# Designing a minibinder against a Pyrococcus furiosus DNA methyltransferase

The target is methylated-DNA--protein-cysteine methyltransferase from Pyrococcus furiosus, a repair protein that transfers methyl groups from damaged DNA onto its own cysteine. The site spans two helices and nearby loops and strands, where nonpolar side chains lie among charged ones.

Target sequence: MILEVRKFQVKNKAVYIGTLSEDKIFGIIFSIDEPEVIRHRIPTLINFLEKRLNKKLEIKEGNSGFSDVVFKTLIGKISNEEAAEFIEVSYLTKFERKLYIYLVENVKRGEVITYGELAKILNTSSRAVGAAVKRNPYPIIVPCHRVIGRKNPYLYTPKPEYKKFLLEVEGWTS

Starting design, a helical minibinder of 89 residues: MRMTDRQFRRMLRRAVVLLEDDEPAEAASPENQAAMRAVARRFLEAINDGDQAELDKHDERVRAVGLNERQRNLLRAVLRVAYKKFVAQ

Computed backbone of the complex, before any changes:
Amino acid sequence: MILEVRKFQVKNKAVYIGTLSEDKIFGIIFSIDEPEVIRHRIPTLINFLEKRLNKKLEIKEGNSGFSDVVFKTLIGKISNEEAAEFIEVSYLTKFERKLYIYLVENVKRGEVITYGELAKILNTSSRAVGAAVKRNPYPIIVPCHRVIGRKNPYLYTPKPEYKKFLLEVEGWTS
Amino acid sequence: MRMTDRQFRRMLRRAVVLLEDDEPAEAASPENQAAMRAVARRFLEAINDGDQAELDKHDERVRAVGLNERQRNLLRAVLRVAYKKFVAQ
Repeated sequence: MILEVRKFQVKNKAVYIGTLSEDKIFGIIFSIDEPEVIRHRIPTLINFLEKRLNKKLEIKEGNSGFSDVVFKTLIGKISNEEAAEFIEVSYLTKFERKLYIYLVENVKRGEVITYGELAKILNTSSRAVGAAVKRNPYPIIVPCHRVIGRKNPYLYTPKPEYKKFLLEVEGWTS
Repeated sequence: MRMTDRQFRRMLRRAVVLLEDDEPAEAASPENQAAMRAVARRFLEAINDGDQAELDKHDERVRAVGLNERQRNLLRAVLRVAYKKFVAQ
């Protein structure tokens, strides 16, 4: 599996984007102004993938080009739907696929949806939606950052400042 | 099996957008952008026509245009998506 990590300038911030891939993107990590955060997130993503794939992964650094897919999605030069054709979804649960496909197809750049609204559409609980959003292995391409709490936009968000930045780049403010 | 004109143009546009270098010091010249578009078009046509001999020349063709390793791999990924979507299906 190829690891590519690149730095991009977006607005006034350094955005670090990492991808783990073979023919498709298996997982994405990013950080904003915090290069050490991406180093911490790489092992976490590898461990997640090894559990889902039920095998040990060998990681090689390389120039896959997939960080540009993520970057061009972030800055709106390609749509989430266009970018989603590059992600590997075979290891996702049926529920995860349904939720992530819905977000890619129906919640556009600059728009948001609440956890409650999404839970109603998917006939599930807001807690189940929140858990799936939190474990999203394709941030930016699958736009889980567009899922917000009704009173607290950053509900269930480990790094609220990252979500805030993604929404601001897309032209949304609370 | 074949791409419609609309599907072909969308795939070509996506390939060009992904291959563009957005760094200001390395902005692509009109000649480089035209060359990148021509290579992407050539391979999308080969997919559409089932021209495996042309697809097999991928590395030779992309080096002649001056694509770097990242751009070559990304173009290959775009073509793989197109092939799976319009030929292997």

Every structure and effect described here is computed rather than measured.

## The loop after helix 1 and the start of helix 4

Following D22W+L74F, predicted affinity stays about level with that of the starting design. In the binder's loop, Asp22 rests against target Phe71 and forms salt bridges with target Lys72 and Lys77, whereas tryptophan only grazes Lys72. On helix 4, Phe74 keeps leucine's contact with target Gly65, reaches target Phe66, Val69 and Phe86, and makes a backbone hydrogen bond with target Ser64. The pose shifts, and gains may offset losses. Neither mutation is kept.

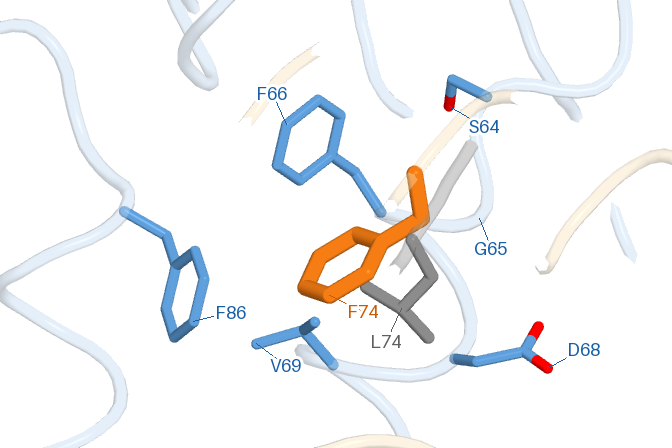
L74F is shown with the old side chain in gray, the new in orange, and target residues including Ser64, Phe66, Val69 and Phe86 in blue. Only one of the repeated predictions is pictured each time, with dashes for its possible hydrogen bonds; the text goes by what most predictions agree on, which may be fewer bonds.

Given E69S+R70T, the model expects greatly diminished binding. On helix 4, Glu69 hydrogen-bonds to target Asn63, while Arg70 lies against target Arg6 and Gly65 and pairs with target Asp68. The mutant cannot be placed reliably, so its contacts are unknown, though the shorter side chains may lack the necessary reach. The starting design stands.

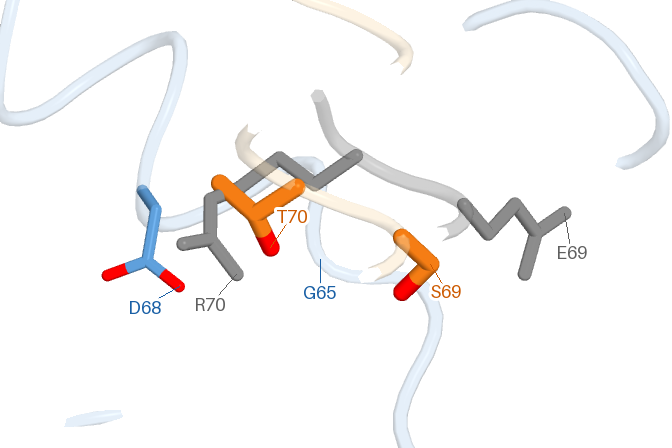
E69S+R70T is shown near target Gly65 and Asp68, with the old binder laid onto the new pose.

The D22V+N32Q variant is predicted to bind more tightly than the starting design. Binder Val22 gives up aspartate's salt bridges and sits against target Phe8 as well as Phe71, a plausible home for a nonpolar group. Position 32, on binder helix 2, has no lasting target contact before or after, but its share of the gain cannot be separated out. Both mutations carry forward.

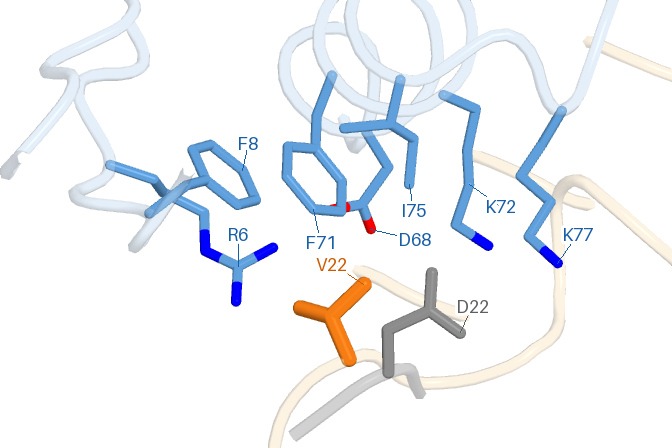
D22V is shown among target residues including Phe8, Phe71, Lys72 and Lys77.

Versus the best design so far, F43Y+I47V+R70S binds far worse in the model. Binder positions 43 and 47, on helix 2, stay clear of the target. Binder Ser70 hydrogen-bonds to target Glu4 but loses arginine's packing and its salt bridge with target Asp68. That loss may matter, as may altered packing within the binder. The design is dropped.

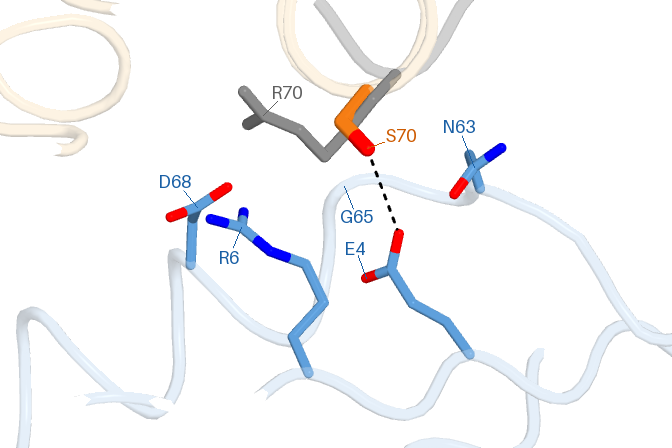
R70S is shown with target Glu4, Arg6, Asn63, Gly65 and Asp68.

Adding D5E+I47V is expected to make binding weaker. Neither binder position, on helices 1 and 2 respectively, touches the target steadily in either form. Elsewhere, binder Leu18 loses packing against target Lys72 and Ile78, binder Arg70 loses its salt bridge, and other polar contacts appear. Any effect seems indirect, and the pair is set aside.

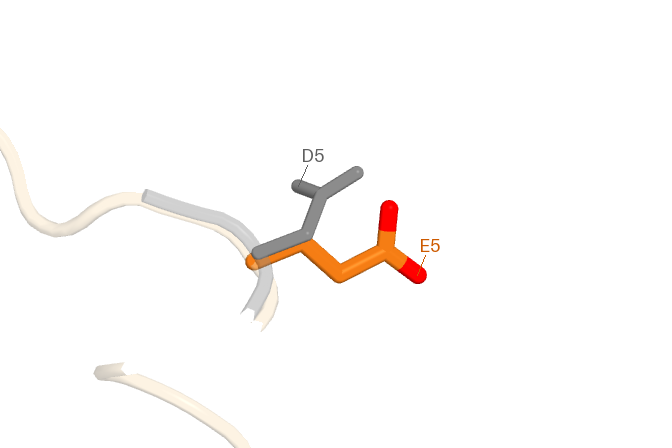
D5E is shown with no target residue close enough to draw.

Following E20F+R70L+K84R, computed affinity falls sharply below that of the best design so far. In the binder's loop, Phe20 loses the backbone hydrogen bond that Glu20 makes to target Lys72. Binder Leu70 still touches target Arg6 and Gly65 but has no charge to offer Asp68, and Arg84 on helix 4 presses against the similarly charged target Lys24. Each change could contribute, and none is kept.

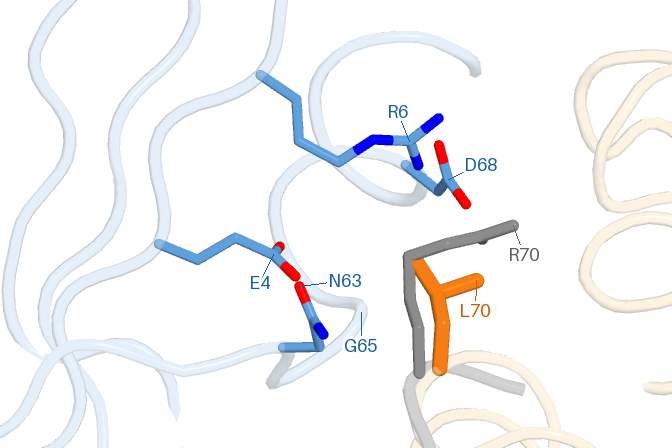
R70L is shown beside target Glu4, Arg6, Asn63, Gly65 and Asp68.

## Helix 1 and the far end of helix 4

Given L18W+R70A+K85R, the model expects much poorer binding. Leu18, on binder helix 1, nestles among target Val69, Lys72, Ile78 and Phe86, and binder Lys85 pairs with target Glu85. Tryptophan may be too bulky, and alanine lacks the reach and charge of Arg70, but there is no trustworthy pose in which to check either idea. The design is discarded.

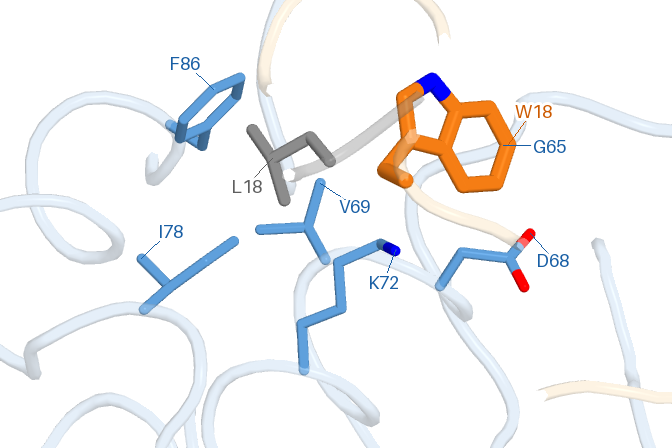
L18W is shown with target residues including Val69, Lys72, Ile78 and Phe86.

The M1G+R14L+F86Y variant forms a tighter predicted complex than the best design so far. On helix 1, Arg14 hydrogen-bonds to the backbone of target Glu82 and pairs with target Glu85. Leucine surrenders those polar contacts, keeps the packing against target Glu82 and Phe86, and adds target Ile78, suggesting that a nonpolar side chain suits this patch. Binder positions 1 and 86 remain off the interface, although they may contribute. All three mutations carry forward.

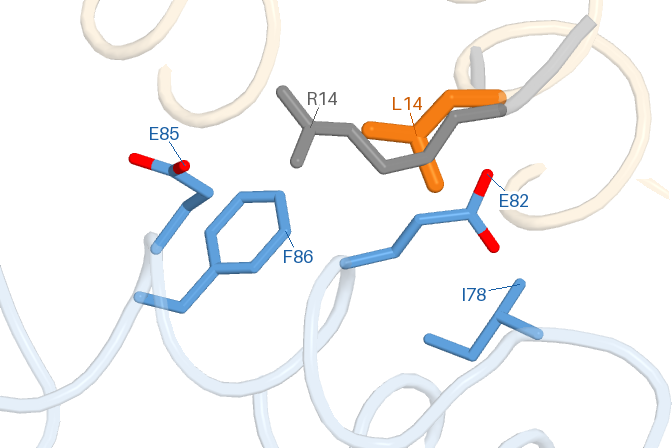
R14L is shown against target Ile78, Glu82, Glu85 and Phe86.

Versus the best design so far, V22M+R80H+K84W is predicted to bind about equally well. Binder Met22 keeps target Phe71 and trades Phe8 for Lys72. On helix 4, His80 loses arginine's salt bridge with target Asp23, while Trp84 makes no steady contact but removes a positive charge near target Lys24. These effects may cancel, and the mutations are not kept.

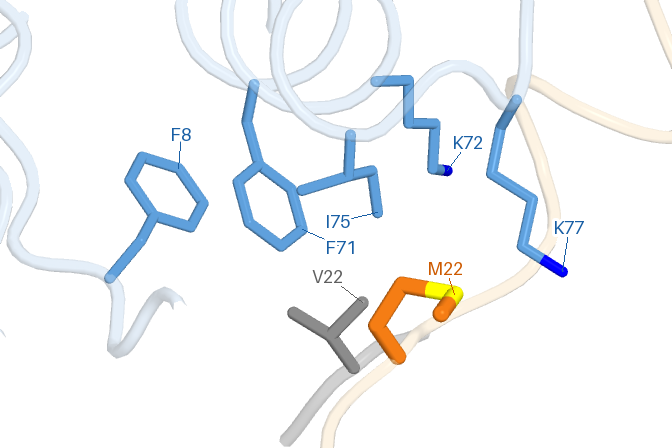
V22M is shown near target Phe8, Phe71, Lys72, Ile75 and Lys77.

Adding L18Y+K84G+K85R should, by prediction, make binding far weaker. Binder Tyr18 retains most of leucine's neighbors, but nearby Leu14 and Val17 lose their packing against target Ile78 and Lys77, respectively, perhaps because the ring crowds them away. Binder Arg85 preserves the salt bridge with target Glu85, while Gly84 has no steady partner and could loosen helix 4. The design is dropped.

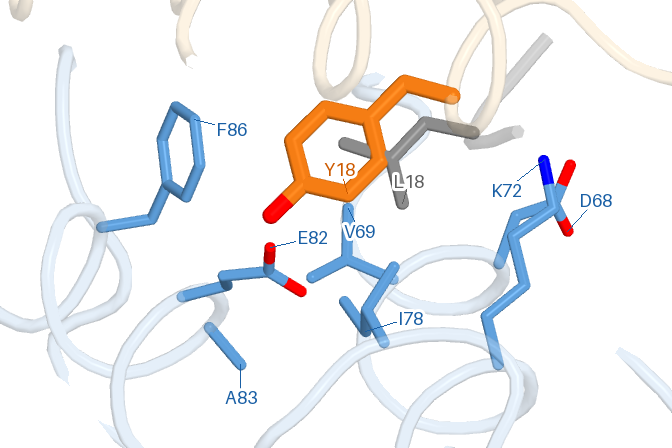
L18Y is shown among target residues including Val69, Lys72, Ile78 and Phe86.

## Along helix 4 and across to the loop

Following E69L+R70S, modelled affinity decreases steeply relative to the best design so far. Binder Leu69 still touches target Asn63, but its side chain cannot hydrogen-bond. Binder Ser70 merely brushes the surface where arginine packs and pairs with target Asp68. Helix 1 loses contacts too, so this polar edge may help seat the whole binder. Neither mutation is kept.

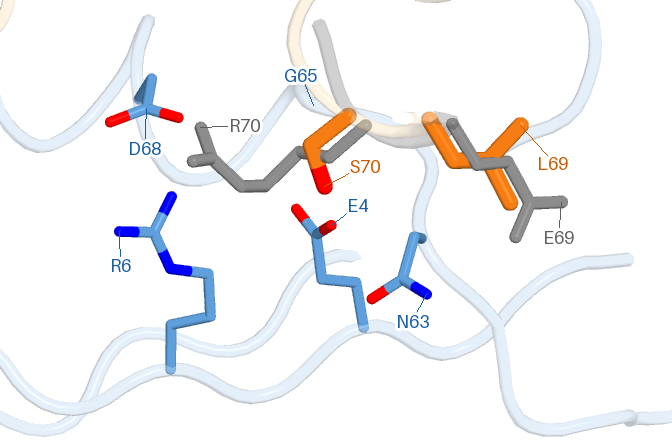
E69L+R70S is shown with target Glu4, Arg6, Asn63, Gly65 and Asp68.

Given V22D+A77S, the model expects essentially unaltered binding. Binder Asp22 exchanges valine's aromatic neighbors for a salt bridge with target Lys77, and Ser77 on helix 4 fits against target Phe66 and Phe86 as alanine does. This cautions against crediting Val22 alone for the earlier gain. The best design so far stands.

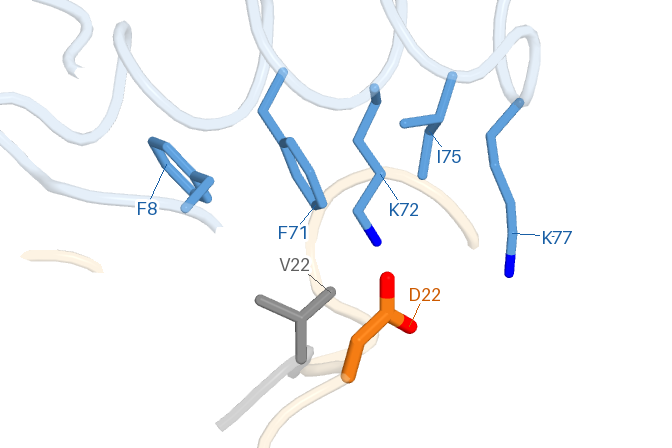
V22D is shown beside target Phe8, Phe71, Lys72, Ile75 and Lys77.

## Helix 1 and positions behind the interface

The D5E+M36R+I47V variant is predicted to bind slightly more tightly than the best design so far. None of these positions, on binder helices 1 and 2, holds a target contact before or after. Binder Leu74 gains target Phe66, while binder Arg13 and Arg70 lose their salt bridges, so the contacts do not explain the gain. D5E+I47V fares worse earlier, but both M36R and the parent design differ here. All three mutations carry forward.

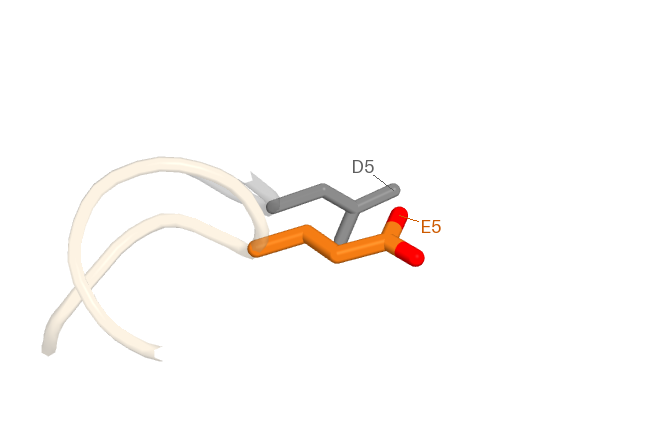
D5E is shown without target residues, as none lies close enough.

Versus the best design so far, V17T+V62T binds slightly better in the model. Thr17 on helix 1 resembles valine in shape, keeping its backbone hydrogen bond to target Lys72 and its packing against target Lys77 and Ile78. Position 62 on binder helix 3 stays off the interface. The contacts offer no explanation, and both mutations are kept.

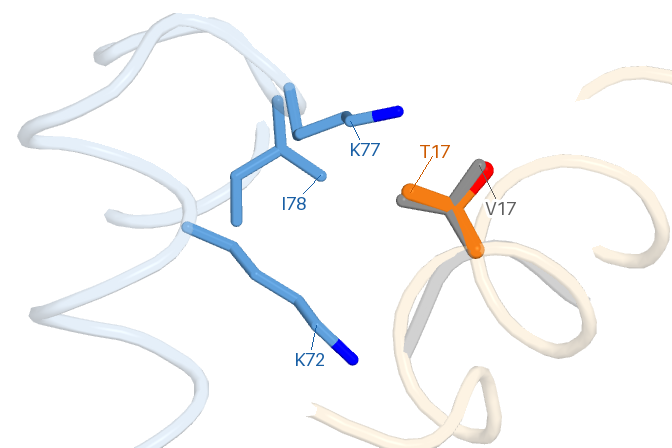
V17T is shown with target Lys72, Lys77 and Ile78.

Adding N48Q+Y83R is expected to make little difference to binding. These positions, on binder helices 2 and 4, have no steady target partner in either form, although binder Arg13 regains its salt bridge with target Glu82. Neither mutation is kept.

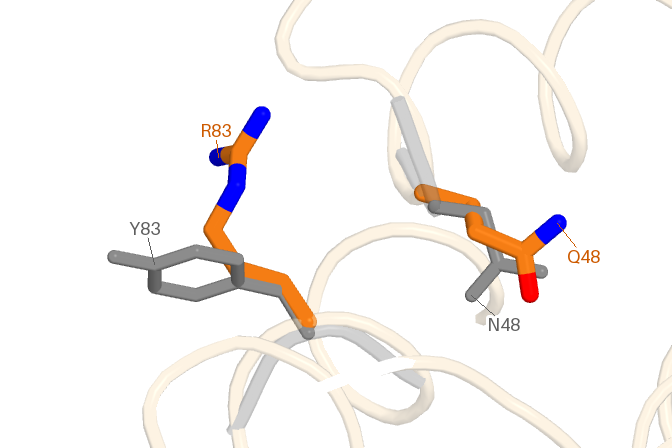
N48Q+Y83R is shown with no target residue near enough to draw.

## The whole interface

The best design overall is the one produced by V17T+V62T. It carries M1G+D5E+R14L+V17T+D22V+N32Q+M36R+I47V+V62T+F86Y and is predicted to bind far better than the start, with a confidently modelled interface.

Final sequence: GRMTERQFRRMLRLAVTLLEDVEPAEAASPEQQAARRAVARRFLEAVNDGDQAELDKHDERTRAVGLNERQRNLLRAVLRVAYKKYVAQ

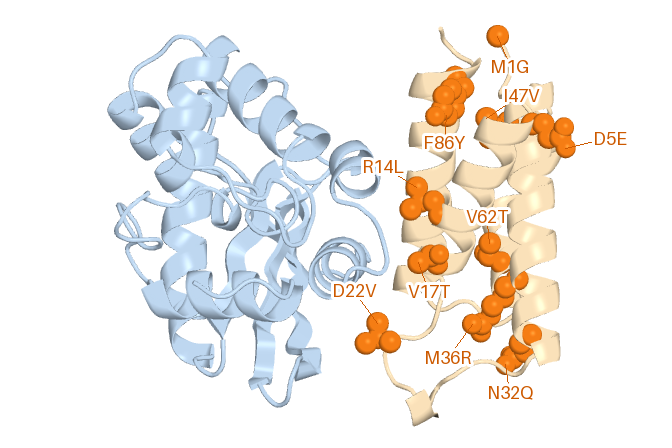
The final complex is shown with the target in pale blue, the binder in pale orange, and side chains that differ from the start as orange spheres.

The predictions favor covering the target's Phe66, Val69, Ile78 and Phe86 with modestly sized nonpolar side chains: Leu14 and Leu18 from binder helix 1, and Leu74, Ala77, Val78 and Val81 from helix 4. Binder position 17 accepts valine or threonine. Position 22 is more permissive, with valine lying against target Phe8 and Phe71 in the best design.

Around this center, the favored designs keep polar partners: binder Glu69 and Asn73 for target Asn63, binder Arg80 for target Asp23, and binder Lys85 for target Glu85. They also keep binder Arg70. Every design replacing it fares far worse, though always with other mutations present. Its salt bridge is absent from the best design, so its reach and hydrogen bonding may matter more than that pairing.

The predictions therefore argue against short or uncharged side chains at binder position 70 and, more tentatively, against bulky aromatics at position 18, which also appear only in combination with other changes.